Student: A phenylalanine stands out in a loop of this site on UDP-N-acetylglucosamine diphosphorylase/glucosamine-1-phosphate N-acetyltransferase, from the Terrabacteria group.

The target sequence is: MGPFSRLRPGSVLDDGVRVGTHAEIKNSHIGAGTAIAHFSAVLDSDVGVGANIGAGTVTANFDGLDKHRTEIGDRAQVGSDTILVAPVRVGDDAYTAAGSVITADVPAGSLAVERAEQKIVPGWTERRRGRRKGEDST

The starting 65-residue minibinder is: SKDDEYIALIENAKNAFEIVRVLMYIKMEAGYFSPRVIEAAKRKAEETWSPKNTKAVKLVILSLQ

In silico complex, binder last:
């Protein structure tokens, strides 16, 4: 378990679990061989065997009224900077793309992508300076 | 003050997910969020990012308290 990390009450970590720095685990069961990277909070969660919880991931377990649980399946790959809004289930072998806010279940073997599609504005810098050339049609 | 330092980190965050990492840092160092820190995080999110990301940050604040 890395420095500045807390294992809070109600948590069970099975054999071979790895926890990074500045992480918090509370009221959760973490299956064998699962890795939880730094700056992650795994709260009120059941996590399977061999999963990977990417850095900066938080299970948002409290909605202002009630606490809810998160389920993360075996071998799930939760991308860095995922926010999981409980109640939610990420199935076995599922993936969440980095930087996603997940509010609905992710079926087993699926990829969830919840972020704006990347947009590229070609020539942005030149257009912003107010300089135009008559050759932008190609 | 410590609150001033924490607020500066919040103000320098580039996106909603950096705020989450800053909140984890504050939580592990101080163990709690002062009212000033909470308001700074909420305001930063409201002024800078989408309603969805702002709501997510607010849920994270609630969940980490």
């Amino acid at each position: 378990m890395g420095p500045f990390s807390r294992l809070r009450p109600g948590s069970v970590l099975d054999d071979g679990v790895r926890v990074g720095t500045h992480a918090e685990i509370k009221n959760s069961h973490i299956g064998a061989g699962t890795a939880i990277a730094h700056f992650s909070a795994v709260l009120d969660s059941d996590v399977g065997v061999g999963a990977n919880i990417g850095a900066g991931t938080v299970t948002a377990n409290f909605d202002g009224l009630d606490k809810h649980r998160t389920e993360i399946g075996d071998r799930a790959q939760v991308g860095s900077d995922t926010i999981l809004v409980a109640p939610v289930r990420v199935g076995d072998d599922a993936y969440t793309a980095a930087g996603s806010v997940i509010t609905a279940d992710v079926p087993a073997g699926s990829l969830a992508v919840e972020r704006a599609e990347q947009k590229i504005v070609p020539g942005w810098t030149e257009r912003r300076r107010g300089r135009r050339k008559g050759e932008d049609s190609t | 003050s410590k609150d001033d330092e924490y607020i500066a980190l919040i103000e320098n965050a580039k996106n909603a997910f950096e705020i989450v990492r800053v909140l984890m840092y504050i939580k592990m160092e101080a163990g709690y969020f002062s009212p000033r820190v909470i308001e700074a995080a909420k305001r930063k999110a409201e002024e800078t990012w989408s309603p969805k990301n702002t709501k997510a940050v607010k849920l994270v604040i609630l969940s980490l308290q």

How do they meet?

Tutor: All structures and binding outcomes here are computed predictions, not measurements. That phenylalanine is the target's Phe39, which lies against Arg21 and Met24 in the binder's second helix. Phe17 and Val20 of that helix, with Ala56, Leu59 and Val60 of the fourth, cover a hydrophobic patch formed by the target's Val58, Ile83, Val85 and Val101. This design is the initial baseline, the running best against which each variant is compared.

Student: What comes of mutating the binder's Arg21 to Leu and Ala56 to Tyr? Arg21 touches the target's Phe39 and Ala55, hydrogen-bonds to the Ala55 backbone and forms a salt bridge with Asp81. Ala56 rests on the target's Ile83 and Val101.

Tutor: The variant is a far poorer predicted binder, with no reliable placement on the target. Leucine cannot keep the salt bridge, and tyrosine may be too bulky for alanine's spot, but their effects cannot be separated.

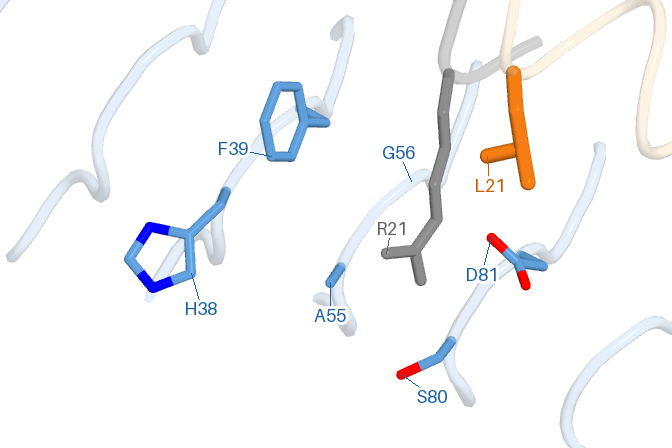
Arg21 to Leu, with the old side chain gray, the new one orange, and target residues including Phe39, Ala55 and Asp81 blue. Dashes in these pictures mark polar contacts in a single prediction; the text goes by what most predictions agree on, which may be fewer bonds.

Student: The binder's Ser63, in the fourth helix, touches the target's Ala60 and hydrogen-bonds to Asn61 and the backbone of Asn61 and Phe62. What about Ser63 to Ala?

Tutor: That gives a poorer predicted binder whose position on the target is uncertain. Alanine lacks the hydroxyl, which probably helps fasten the helix to this target loop.

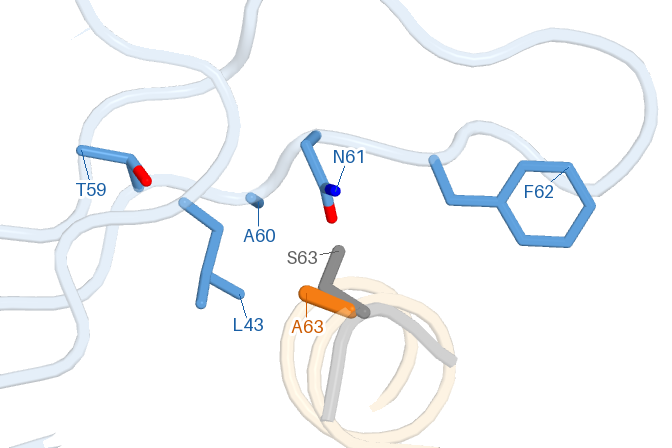
Ser63 to Ala beside the target's Ala60, Asn61 and Phe62.

Student: And Ala56 to Asp, where the binder meets the target's Ile83 and Val101?

Tutor: It is a much poorer predicted binder, and no dependable arrangement emerges. Pressing a carboxylate against hydrophobic side chains likely strips its water without supplying a partner. Like tyrosine, aspartate is also larger than alanine.

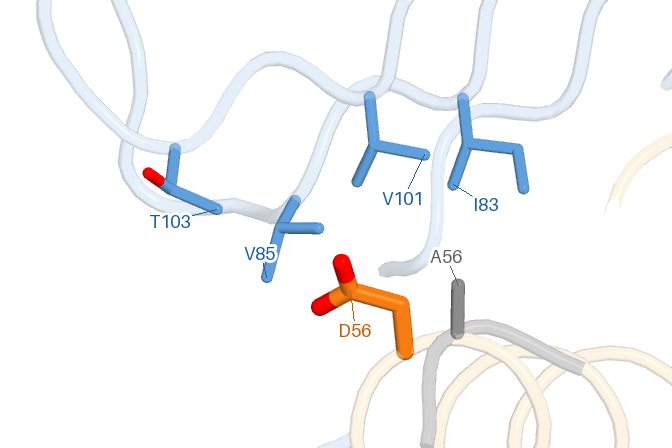
Ala56 to Asp with the target's Ile83, Val85, Val101 and Thr103.

Student: Lys27, in the binder's second helix, forms a salt bridge with the target's Glu24, has a backbone hydrogen bond to Arg6 and lies near Arg8. How does Lys27 to Glu fare?

Tutor: The result is a far poorer predicted binder, too uncertainly placed for its contacts to be read. Glutamate might seem suited to those arginines, but trading attraction to the target's Glu24 for repulsion probably matters more.

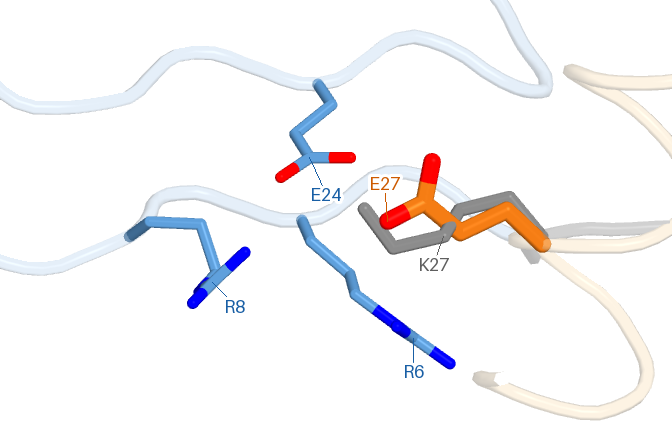
Lys27 to Glu, overlaid on the earlier design's pose, with the target's Arg6, Arg8 and Glu24.

Student: Glu18, in the same binder helix, has no lasting contact with the target. What does Glu18 to Arg do?

Tutor: It makes a far better predicted binder and becomes the baseline. Arg18 has no lasting contact either. The binder's Met24 gains contact with the target's Glu24, while Phe17 leaves the target's Gly99 and Lys27 loses its bond to the target's Arg6. These shifts do not explain the gain, though a longer-range charge effect is possible.

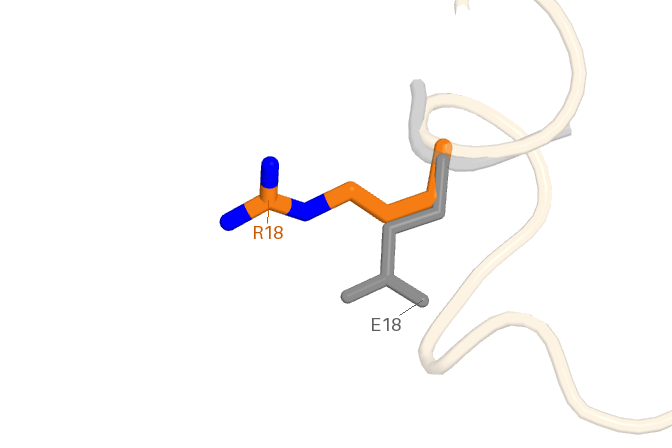
Glu18 to Arg, with no target residue close enough to draw.

Student: In this baseline, the binder's Arg21 still touches the target's Phe39 and Ala55 and pairs with Asp81. What about Arg21 to Glu?

Tutor: This is a much poorer predicted binder. Glu21 puts a negative charge near the target's Asp81, and the binder's Met24 and Tyr25 lose some packing. Repulsion in place of a salt bridge plausibly unsettles the helix.

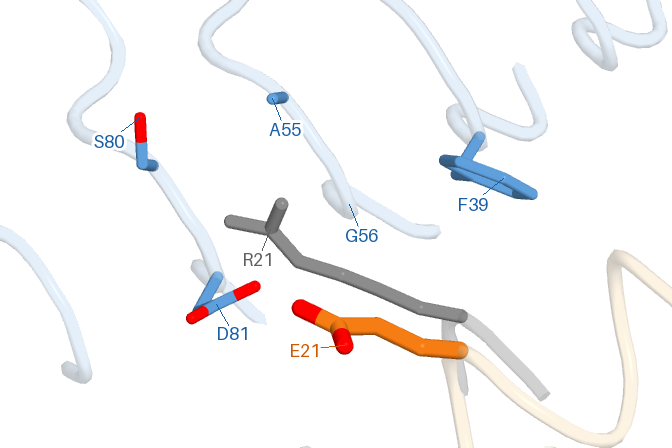
Arg21 to Glu near the target's Phe39, Ala55 and Asp81.

Student: Further along that binder helix, Met28 lies against the target's Phe4, Arg6, His22 and Glu24. What happens with Met28 to Ile?

Tutor: A far poorer predicted binder results. Of those partners, Ile28 keeps only His22, and the binder's Arg21 and Met24 lose some packing too. The shorter, branched side chain seems to reach less of the surface in this design.

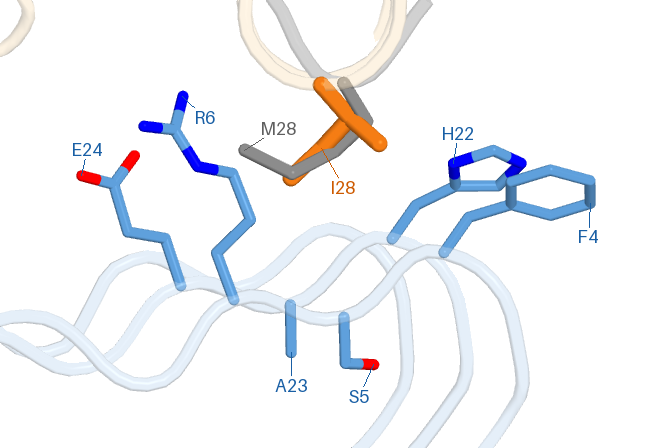
Met28 to Ile among the target's Phe4, Arg6, His22 and Glu24.

Student: Suppose Met28 to Ile comes with Asn53 to Leu. Asn53, in the binder's fourth helix, only grazes the target's Val101 and Glu114.

Tutor: Together they give a better predicted binder, so both join Arg18 in the baseline. Ile28 touches the target's Phe4 and His22 and makes a backbone hydrogen bond to Arg6, while the binder's Glu29 gains a hydrogen bond to that histidine. Leu53 brushes the target's Ile83 and Val101. Since only Leu53 distinguishes this variant from the previous one, it accounts for the recovery, at least alongside Ile28. Leucine may suit the hydrophobic patch or steady the helix, but such light contact leaves the reason open.

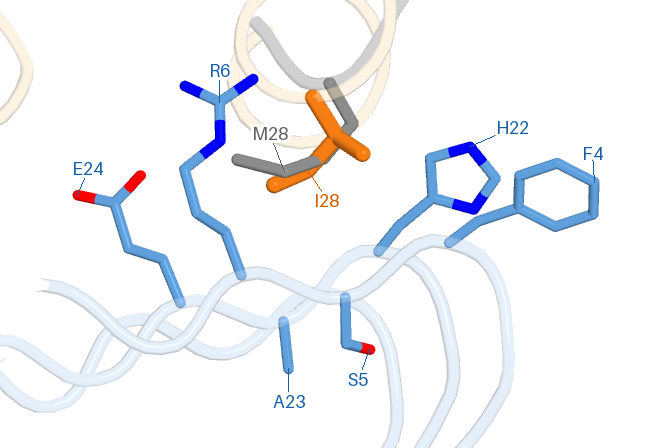
Met28 to Ile in the paired variant, with the target's Phe4, Arg6, His22 and Glu24.

Student: The binder's Met24 sits among the target's Ala23, Glu24, Phe39 and Ala41. How does Met24 to Phe compare?

Tutor: It is a far poorer predicted binder. The ring keeps the target's Phe39 and Ala41 and reaches Ser40, Gly56 and Val58. Meanwhile the binder's Val20 loses the target's Val58, and Arg21 loses the target's Phe39 and Ala55. A rigid ring may displace neighbors that flexible methionine accommodates.

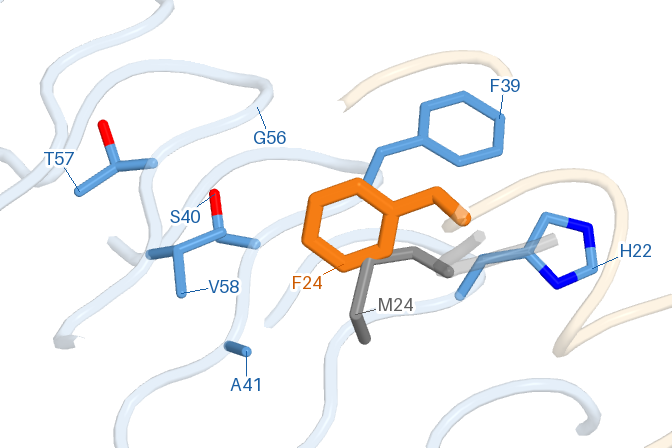
Met24 to Phe with the target's Phe39, Ser40, Ala41, Gly56 and Val58.

Student: What about Ile19 to Ala with Ser63 to Ala? Ile19, in the binder's second helix, makes no persistent target contact, while Ser63 bonds to the target's Asn61 and Phe62.

Tutor: The pair yields a much poorer predicted binder. Ala19 stays off the target, and Ala63 touches the target's Ala60 without the hydrogen bonds. Their loss probably contributes, though trimming Ile19 could also loosen the binder's own fold.

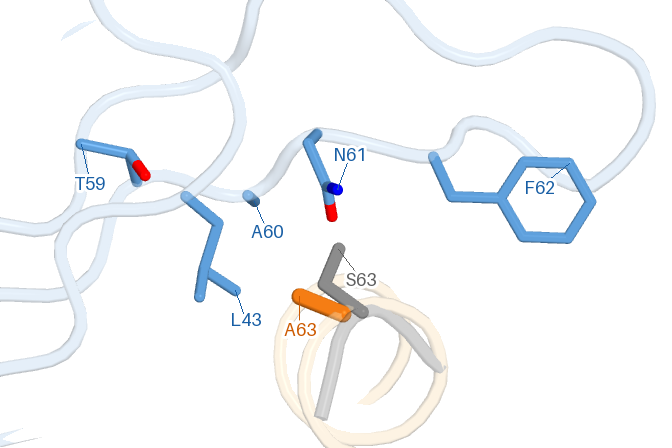
Ser63 to Ala with the target's Thr59, Ala60, Asn61 and Phe62.

Student: And Ser63 to Thr, at that same target loop?

Tutor: Threonine also makes a far poorer predicted binder. It keeps contact with the target's Ala60 and the bond to the Asn61 backbone, but loses serine's other hydrogen bonds. Its extra methyl group may keep the hydroxyl from lining up.

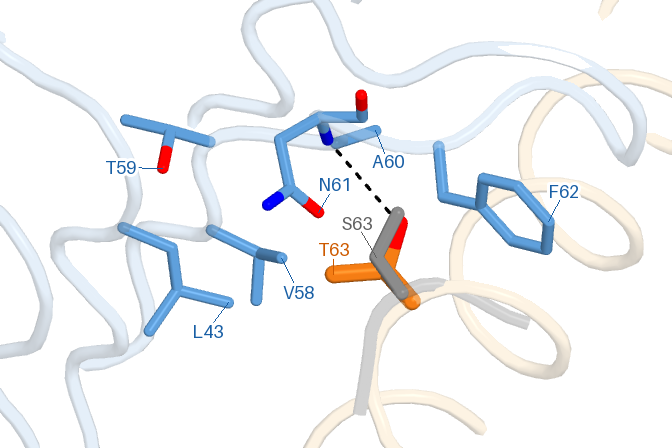
Ser63 to Thr beside the target's Val58, Ala60, Asn61 and Phe62.

Student: Glu5, in the binder's first helix, has no regular target partner. What if Glu5 to Tyr accompanies Ser63 to Ala?

Tutor: That variant is a poorer predicted binder. Tyr5 finds no partner, and Ala63 again keeps only its contact with the target's Ala60. The missing hydroxyl is a likely cause, but tyrosine's own effect is not isolated.

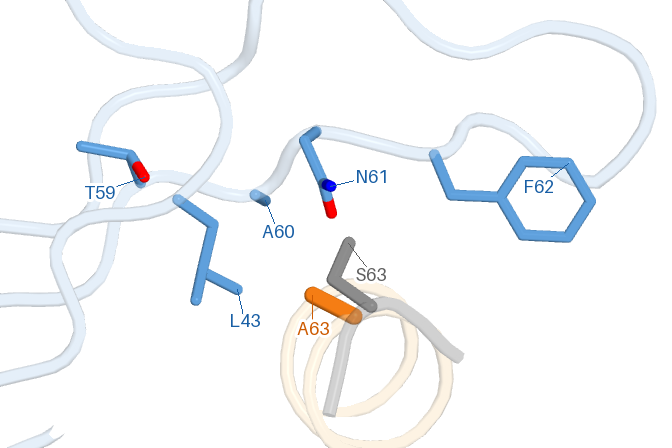
Ser63 to Ala near the target's Leu43, Ala60, Asn61 and Phe62.

Student: Leu62, in the binder's fourth helix, just skims the target's Phe62, Asp63 and Gly64. What does Leu62 to Asn give?

Tutor: A much poorer predicted binder. Asn62 settles against the target's Phe62, but the binder's Glu29 and Lys52 lose contact with the target's His22 and Val101, respectively. Asparagine favors helices less than leucine does, so it may disturb the turn carrying the binder's Ser63.

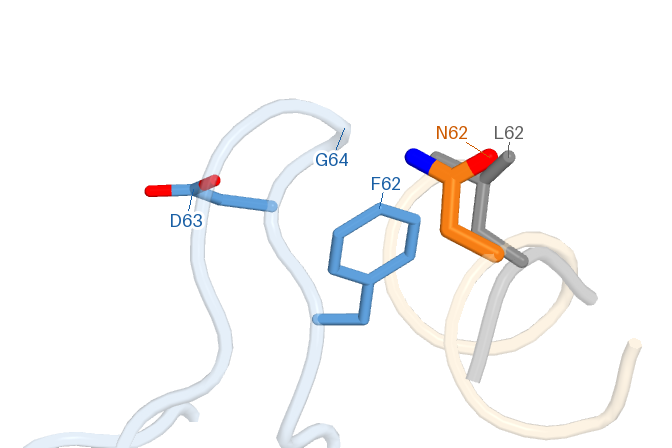
Leu62 to Asn with the target's Phe62, Asp63 and Gly64.

Student: How about Ile26 to Val with Ser63 to Ala? Unlike the serine, Ile26 in the binder's second helix has no sustained target contact.

Tutor: The combination is a far poorer predicted binder. Val26 remains off the interface, and Ala63 lacks the bonds to the target loop. The mutations cannot be separated here, but every replacement of Ser63 is consistent with those bonds mattering.

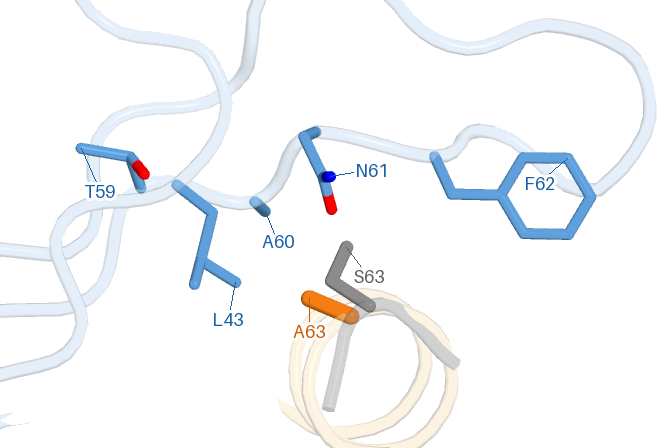
Ser63 to Ala alongside the target's Ala60, Asn61 and Phe62.

Student: Lys42, in the binder's third helix, also lacks a stable target contact. What follows from Lys42 to Ile?

Tutor: It is a poorer predicted binder. Ile42 stays clear of the target, while the binder's Ile28 gains packing with the target's Arg6 and Phe17 loses the target's Ile83. The contacts offer no clear explanation.

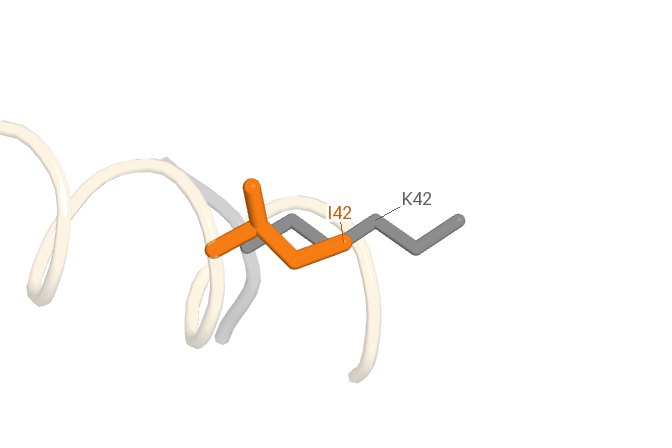
Lys42 to Ile, with the old binder overlaid on the new pose and no target residue near enough to draw.

Student: The binder's Leu59, in the fourth helix, rests against the target's Asp63 and Val85. What about Leu59 to Tyr?

Tutor: That mutation produces a far poorer predicted binder. Tyr59 keeps the same partners, but the binder's Arg21 loses the target's Phe39 and Ala55, and Met24 loses the target's Ala23. The larger ring may shift how the whole binder sits.

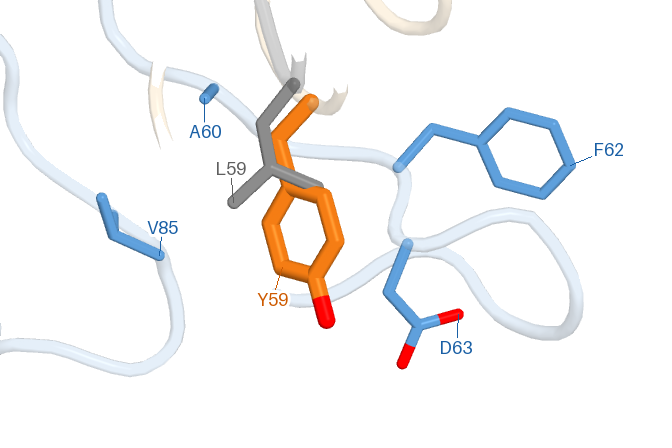
Leu59 to Tyr with the target's Ala60, Phe62, Asp63 and Val85.

Student: Which design is best overall?

Tutor: The one carrying Glu18 to Arg, Met28 to Ile and Asn53 to Leu. It is a far better predicted binder than the start, and its interface is modelled with confidence.

Its sequence is: SKDDEYIALIENAKNAFRIVRVLMYIKIEAGYFSPRVIEAAKRKAEETWSPKLTKAVKLVILSLQ

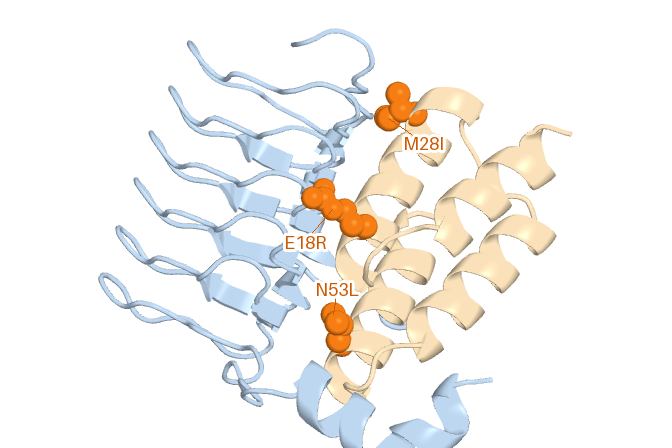
The whole final complex, with the target pale blue, the binder pale orange and the side chains that differ from the start as orange spheres.

Student: So what does this target want from a binder?

Tutor: The predictions favor hydrophobic cover for the target's Val58, Ile83, Val85 and Val101, supplied by the binder's Phe17, Val20, Leu59, Val60 and a small Ala56, with flexible Met24 against the target's Phe39. Around that core, they favor positive side chains at binder positions 21 and 27, facing the target's Asp81 and Glu24, and serine at 63 to hydrogen-bond with the target's Asn61 and Phe62.

They also favor the binder's Arg18 and Leu53 despite little direct contact, and Ile28 is supported only together with Leu53. They disfavor acidic residues at binder positions 21, 27 and 56, aromatic rings at 24 and 59, alanine or threonine at 63, asparagine at 62 and isoleucine at 42.